# Shaping a minibinder against a DUF6948 protein

We begin with a helical minibinder of 85 residues, resting its second and third helices against a surface made largely of loops. That surface belongs to our target, a DUF6948 domain-containing protein from Pseudomonadota, of which we may be seeing just one domain.

The target: MAFVIVRTYSAGVHVGDLKSREGKEVVLSDAQRIWYWKGANTLHEIALRGVGPGSKISGRVPEIALTEAIEIIAATDAARDNLRGSKWAK

The starting design: GHYINSLREFIEILRLRRDIARLIARKLGRAKGREFYRDMRNLMENARAFTWDEFLDAVEEIAEDYFEDRPEDLEEARRIIERYR

Structure prediction before any mutation:
């Protein structure tokens, strides 16, 4: 499964393993919400290298369905490893 | 909690950002104030995904990074934030 960043219209930014996609609906497994981030200007930069110190990312939930996806961005392995790290939880 | 969705709420967010950025710039210099402005831009792009209380808590958490070991300055930031709560 690809690791992706999903921007939604009103539910914020989420990351996780892309389980399924149909239209605007995206199902992610082992999903995390990025509450806010530092060390990147765009989601594209996050997809390449992840986020910097001072960012806040939730713990994982087994699955989430996002119903208003705007962007689905495939992330690099480096970005996934950064985003999956435990140091972002507050 | 109600999720942020109104023009009034977005105007209040702009005012809050200005007030905290000015405090940071006064205490820590203009470069730090500009840095806070950038941090808030990223947060504000996702404002609809927050309740008002969640958003203000996030602003406080971000401000705490600037005022490490500065308890009186942090308390001033908290007082500003509480005016919007």
């Amino acid at each position: 499964m690809a690791f992706v960043i999903v921007r939604t219209y009103s539910a914020g930014v989420h990351v996780g393993d892309l389980k399924s996609r149909e239209g605007k609906e995206v199902v992610l497994s082992d999903a995390q919400r990025i509450w806010y981030w530092k060390g990147a200007n765009t989601l594209h930069e996050i997809a390449l290298r992840g986020v910097g110190p001072g960012s806040k990312i939730s713990g994982r939930v087994p699955e989430i369905a996002l119903t208003e996806a705007i962007e689905i961005i495939a992330a690099t392995d480096a970005a996934r490893d950064n985003l999956r790290g435990s140091k972002w939880a507050k | 909690g109600h999720y942020i969705n109104s023009l009034r709420e977005f105007i209040e967010i702009l005012r809050l950002r200005r007030d905290i950025a000015r405090l940071i710039a006064r205490k820590l210099g203009r470069a730090k104030g500009r840095e806070f402005y950038r941090d808030m831009r990223n947060l504000m792009e996702n404002a609809r995904a927050f309740t008002w209380d969640e958003f203000l808590d996030a602003v406080e958490e971000i401000a705490e990074d600037y005022f490490e070991d500065r308890p009186e300055d942090l308390e001033e930031a908290r007082r500003i934030i509480e005016r919007y709560r």

Every structure and binding outcome here comes from computation rather than experiment.

Along helix 2, the binder's Asp39 forms a salt bridge with target Lys38, Asn42 hydrogen-bonds to the backbone of target Trp37, and Leu43 leans on target Tyr36. Further on, Asn46, Arg48 and Ala49 meet the target's Tyr9 to Gly12 loop, and Phe50 lies against target Trp35. Helix 3 also covers Tyr36, while its Glu61 and Asp65 pair with target Lys56 and Lys38, respectively.

Each step alters the best design so far, which I call the parent, and is judged against it.

## Around the target's Trp35 to Lys38 loop

Step 1 is E54Y+E61Q. Glu54 only grazes target Trp35, while Glu61 hydrogen-bonds to target Tyr36 and pairs with Lys56. The prediction for this pair is a large regression from the parent. No reliable pose emerges. Losing the salt bridge may matter, but we cannot separate the two changes.

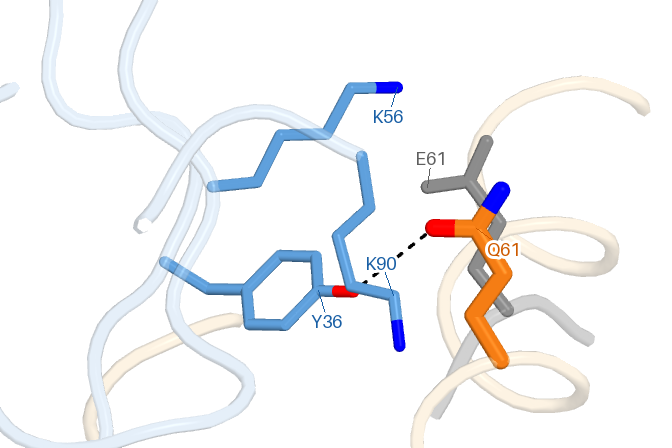
E61Q beside target Tyr36, Lys56 and Lys90, with the old side chain gray, the new one orange and target residues blue. These views use one predicted model apiece and draw its polar contacts as dashes; some don't hold up in repeat predictions, and the text doesn't count them.

Step 2, N42L, replaces the asparagine that rests on target Trp37 and bonds to its backbone. Bearing N42L, the binder is predicted to bind far less strongly, and its placement becomes uncertain. Leucine is similar in size, but its side chain cannot hydrogen-bond, which suggests that this polar link anchors the helix.

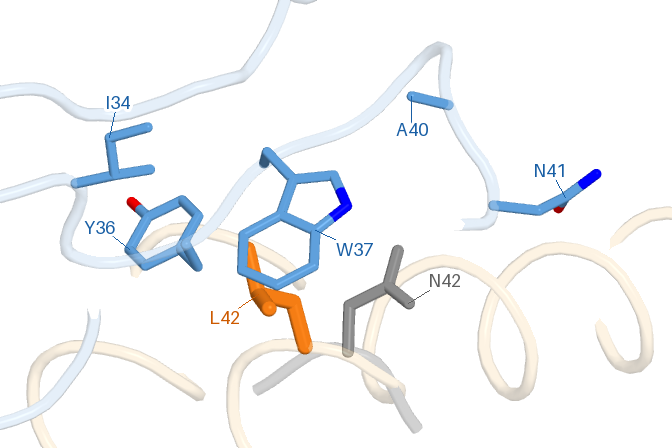
N42L laid onto the parent's pose, near target Tyr36, Trp37 and Asn41.

Step 3, D39N, takes the charge off the aspartate paired with target Lys38. With D39N, the binder is expected to grip better, and it becomes the parent. Asn39 lies against target Tyr36 and Lys38, the binder's Glu35 picks up a salt bridge to that lysine, and Asn42 gains a hydrogen bond to target Trp37. Some contacts go, including Glu61's bond to target Tyr36. A neutral amide may sit more comfortably beside the aromatic ring while a neighbor supplies the charge.

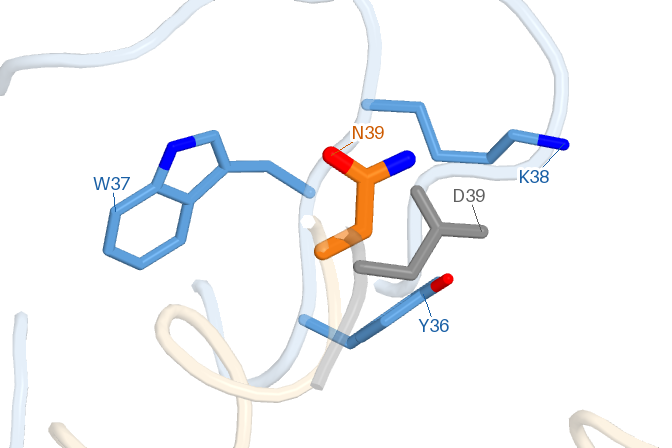
D39N beside target Tyr36, Trp37 and Lys38.

Step 4, E35W, replaces the glutamate now paired with target Lys38. The computed verdict is a large step back, with no dependable pose. A bulky neutral ring cannot form the salt bridge, and that is a plausible cause.

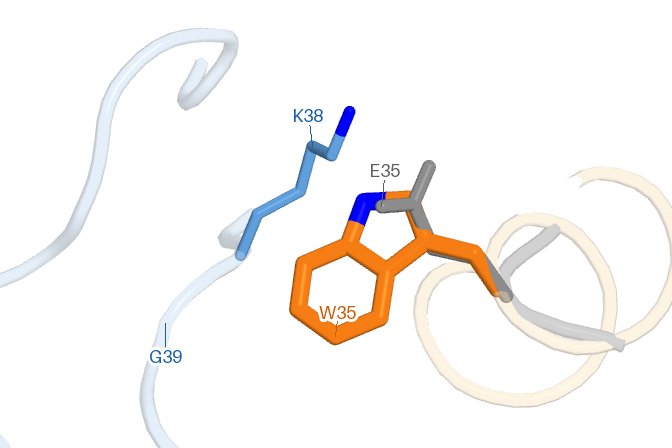
E35W laid onto the parent's pose, near target Lys38 and Gly39.

## The end of helix 2

Step 5 is A49R+F50R, where Ala49 touches target Ala11 and Phe50 touches target Trp35. Bearing both arginines, the binder is predicted to bind far less strongly. It finds no convincing placement. Long cationic side chains may be unwelcome near target Arg33, though either change could be responsible.

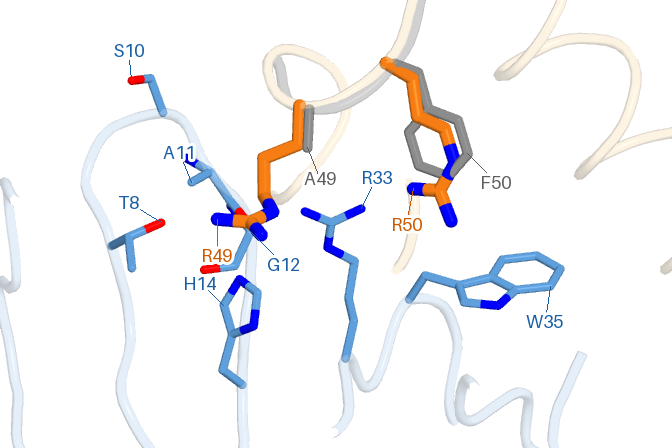
A49R+F50R laid onto the parent's pose, near target Ala11, Arg33 and Trp35.

Step 6, A49Q, lengthens the side chain that meets target Ala11. With A49Q, the modelled grip is much worse. Gln49 bonds to the backbone of target Ser10 and touches Ala11 and Arg33. Elsewhere, however, Asn42 loses a hydrogen bond to target Trp37, Glu45 leaves that same residue, and Asn46 leaves target Gly12. In this parent, the local gain seems to cost the fit further along the helix.

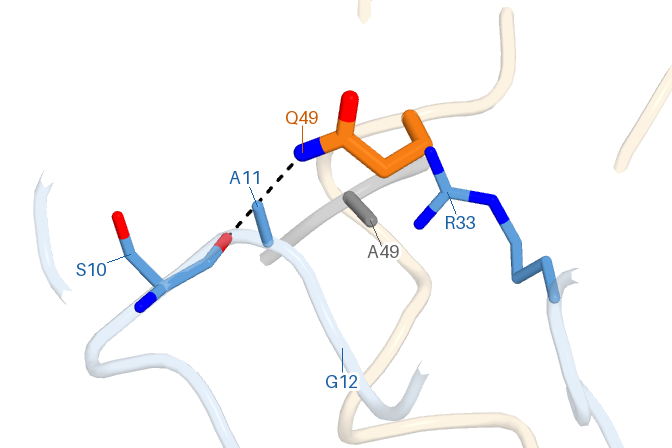
A49Q beside target Ser10, Ala11, Gly12 and Arg33.

## Polar side chains on helices 2 and 3

Step 7 is E61M. In the parent, Glu61 touches target Trp35 and forms salt bridges with target Lys56 and Lys90. This one is a predicted regression. Methionine keeps the tryptophan contact but loses the lysines, and Asn42 drops a bond to target Trp37. The negative charge probably earns its place, which also fits step 1.

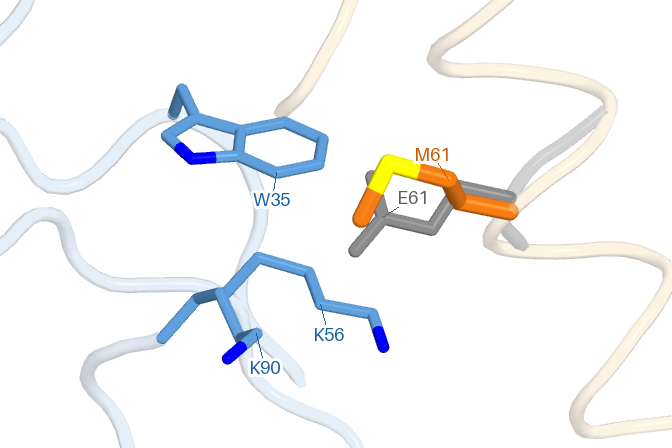
E61M beside target Trp35, Lys56 and Lys90.

Step 8, N39Q, adds a methylene to the amide lying against target Tyr36 and Lys38. Bearing N39Q, the binder is expected to bind less strongly. Gln39 keeps Lys38 but loses Tyr36, and nearby contacts shuffle, with Leu43 moving from target Trp35 to Tyr36 and Asn42 losing a bond to target Trp37. Length appears to matter here as well as charge.

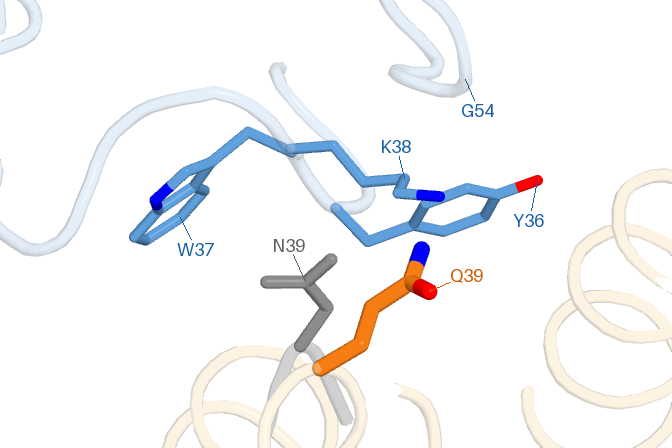
N39Q beside target Tyr36, Trp37 and Lys38.

Step 9 is N46H. Asn46 sits against target Gly12 and Trp35 and hydrogen-bonds to the target backbone at Val13, Ile34 and Trp35. With histidine, the computed grip is worse. The ring keeps the packing but none of those backbone bonds, and contacts with target Trp37 thin out. The compact amide likely suits this spot better.

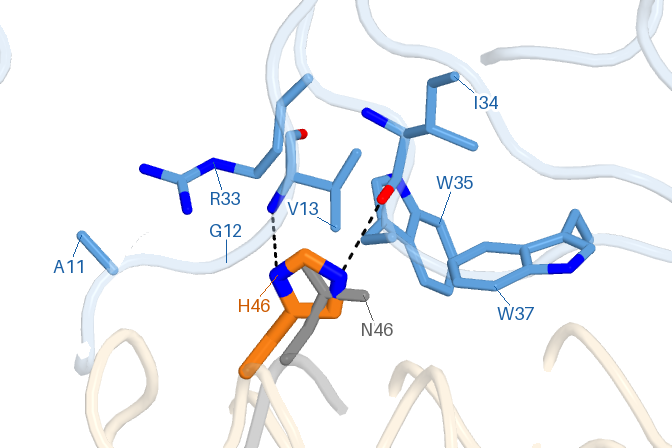
N46H among target Gly12, Val13, Ile34 and Trp35.

## Helix 2 and the target's Ser10 loop

Step 10, R41L, changes a binder residue with no lasting target contact. The prediction is an improvement on the parent, so we carry it forward with D39N. Leu41 makes no lasting contact either. The binder's Arg38 gains a hydrogen bond to target Asn41, and Glu61 stops resting against target Lys90. These shifts do not clearly explain the gain, which may be indirect.

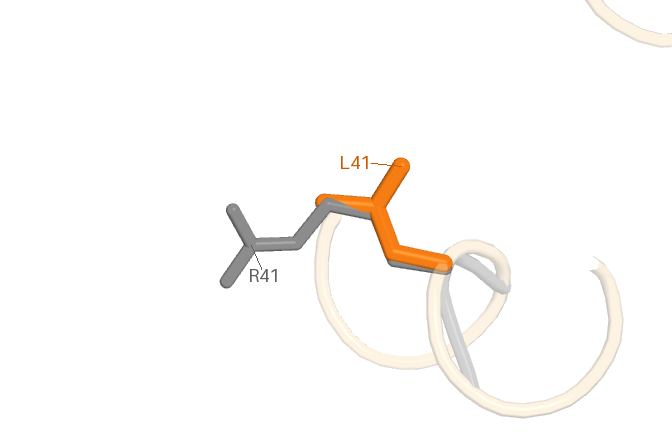
R41L, with no target residue close enough to draw.

Step 11 is M40G+A49Q. Met40 only brushes target Tyr36, and Ala49 still touches target Ala11. Bearing this pair, the binder is predicted to bind more strongly, and both changes join the parent. Gly40 remains marginal. Gln49 now makes a backbone-to-backbone hydrogen bond with target Ser10, lies against Ala11 and Gly12, and bonds to Arg33. The binder's Ile62 reaches target Trp35, although Asn46 gives up its bonds to target Val13 and Ile34.

Recall that the same glutamine fares badly in step 6. Its value evidently depends on its surroundings. Gly40 might let the helix settle differently, but Leu41 has also arrived since then, so no single change gets the credit.

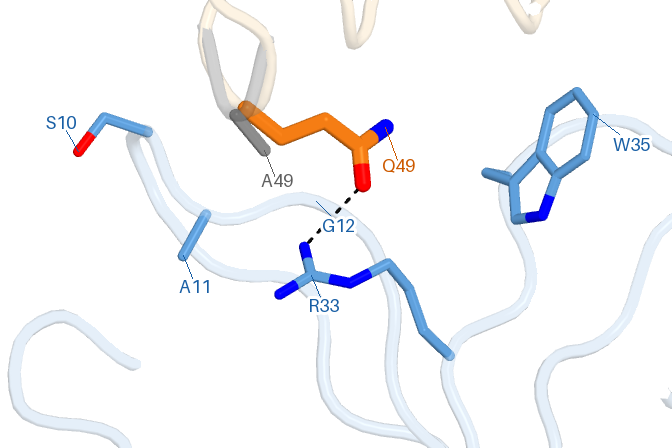
A49Q beside target Ser10, Ala11, Gly12, Arg33 and Trp35.

Step 12 is R48N+Y66L. Arg48 rests on target Ser10, and Tyr66 skims target Tyr36 and Lys38. With these changes, the expected grip is far worse. Asn48 bonds to the Ser10 backbone and Leu66 only skims Lys38, while Gln49 loses its backbone bond to Ser10 and its contact with target Gly12. The fit along that loop may be disturbed, though we cannot say by which change.

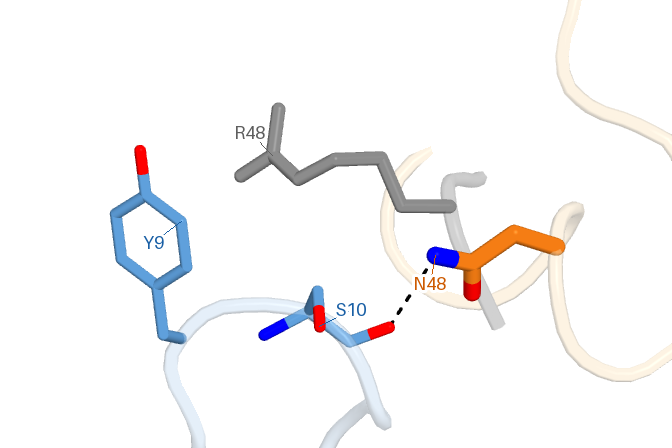
R48N beside target Tyr9 and Ser10.

## Behind the interface: the N-terminus and helix 1

Step 13, I4V+I13L, swaps two isoleucines, neither in steady contact with the target. The computed result is essentially no change, and we keep the parent. The replacements also stay clear of the target, and such conservative swaps presumably leave the fold much as it is.

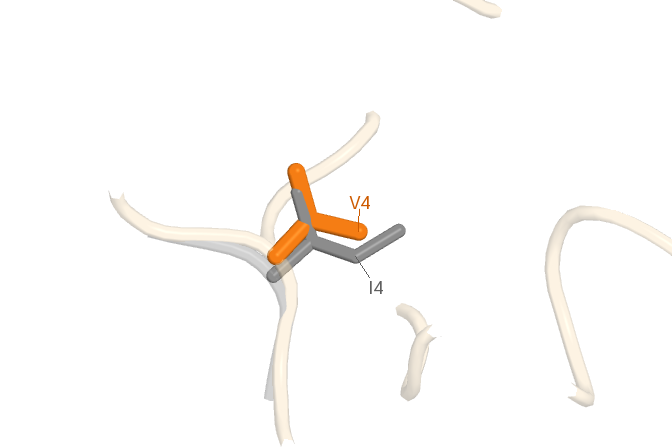
I4V, with no target residue near enough to show.

Step 14, R8E, reverses a charge on helix 1, again without a steady target contact. Bearing R8E, the binder is predicted to bind far less strongly. Glu8 does not engage the target, yet Asn46 and Gln49 both leave target Gly12, and Asn46 turns to target Val13 and Trp35. An effect through the binder's fold or overall charge is possible, but the contacts do not reveal the cause.

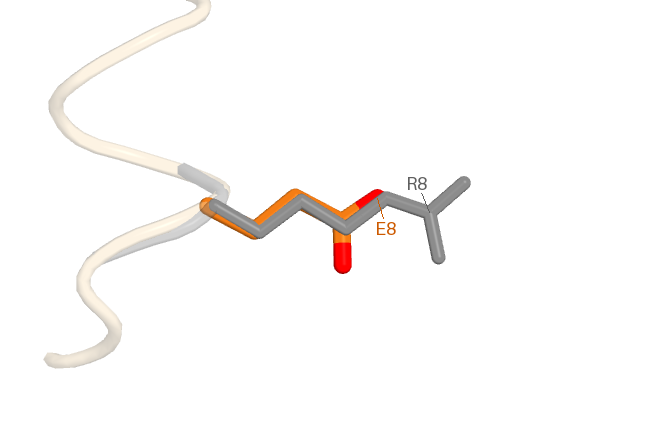
R8E, with no target residue within drawing range.

## Across the binding face

Step 15 is N39H+D65K. Asn39 touches target Tyr36 and Lys38, and Asp65 now pairs with target Lys56. With this pair, the modelled grip is much worse, and no trustworthy pose remains. Lys65 could repel the target's lysines, His39 could be too bulky, or both.

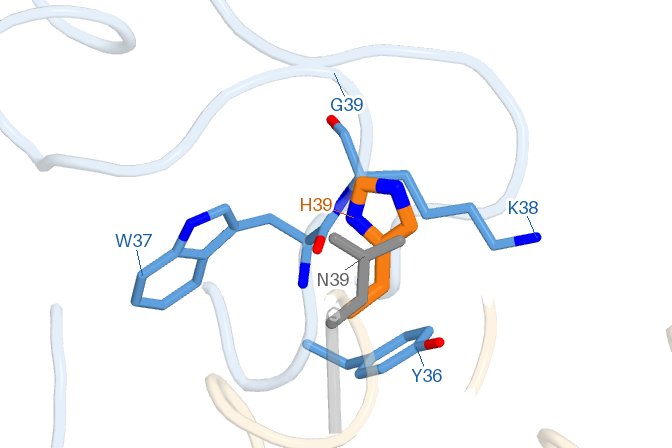
N39H laid onto the parent's pose, near target Tyr36, Trp37 and Lys38.

Step 16, R48K, exchanges the arginine resting on target Ser10. The prediction is about level with the parent, which stays. Lysine makes the same contact, suggesting that either long, positive side chain will serve.

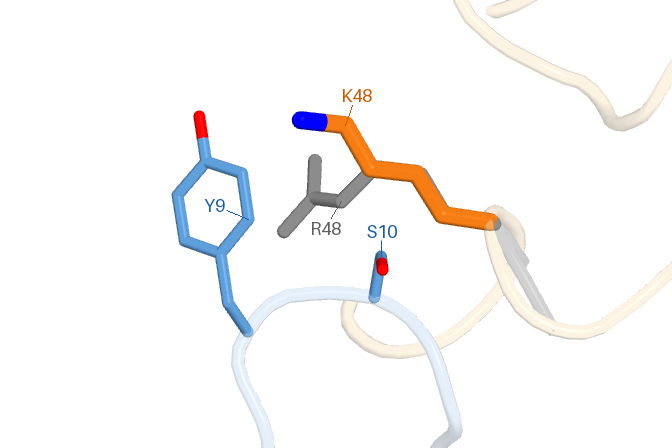
R48K beside target Tyr9 and Ser10.

Step 17 is R38L+N39V. The binder's Arg38 now just grazes target Asn41, while Asn39 lies against target Tyr36 and Lys38. Bearing both changes, the binder is expected to bind far less strongly, and it cannot be placed with confidence. Branched valine may suit this helical site poorly, but the loss of arginine could also contribute.

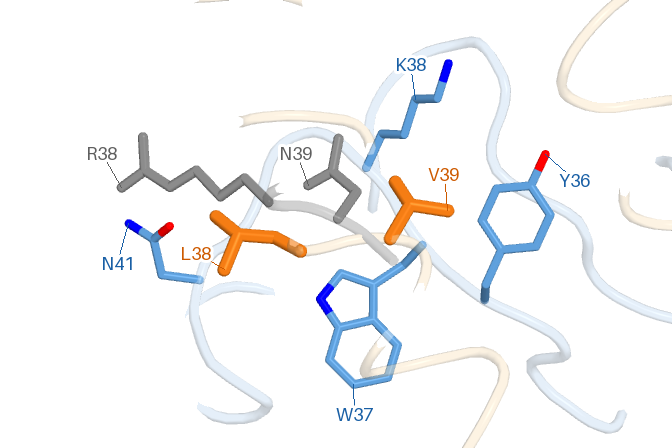
R38L+N39V laid onto the parent's pose, near target Tyr36, Lys38 and Asn41.

Step 18, F50M, replaces the ring lying against target Trp35. With F50M, the predicted grip is far worse. Met50 holds no steady contact, Asn46 and Gln49 leave target Gly12, and Gln49 bonds differently to target Ser10. Aromatic packing probably steadies this end of the interface in a way that flexible methionine does not.

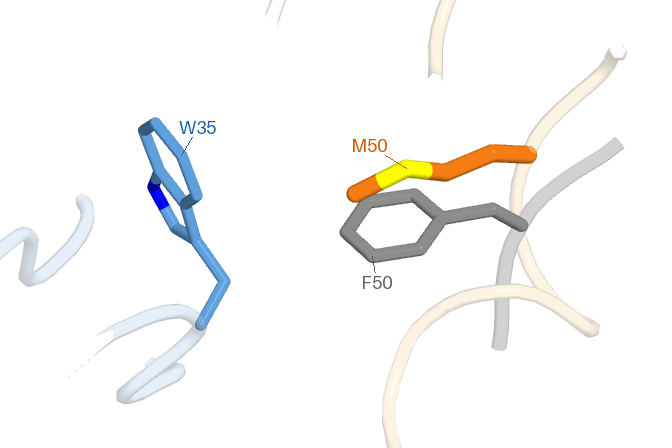
F50M beside target Trp35.

## The whole interface

The best design overall comes from step 11 and carries D39N+M40G+R41L+A49Q. It is predicted to bind far better than the start, with a confidently modelled interface.

Its sequence: GHYINSLREFIEILRLRRDIARLIARKLGRAKGREFYRNGLNLMENARQFTWDEFLDAVEEIAEDYFEDRPEDLEEARRIIERYR

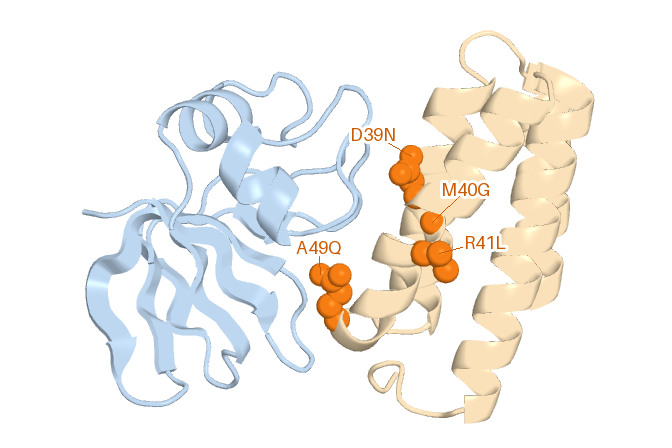
The final complex, with the target pale blue, the binder pale orange and side chains that differ from the start as orange spheres.

So what does this target want? The predictions favor hydrophobic cover for its Trp35 and Tyr36, supplied by the binder's Leu43, Phe50, Ala58 and Ile62, with a ring preferred to methionine at 50. They favor acids facing its lysines: Glu35 for target Lys38, and Glu61 and probably Asp65 for target Lys56.

Along helix 2, they favor compact asparagines at 39, 42 and 46, with Asn42 bonding to the target backbone. Position 48 accepts arginine or lysine. Gln49 fits the target's Ser10 loop and Arg33, but is favored only in the design that also has Gly40 and Leu41.

The predictions argue against enlarging the asparagines at 39 and 46, replacing polar anchors with hydrophobic side chains, and placing arginines at both 49 and 50. They also favor keeping Arg8 over an acid, even though it makes no steady contact with the target.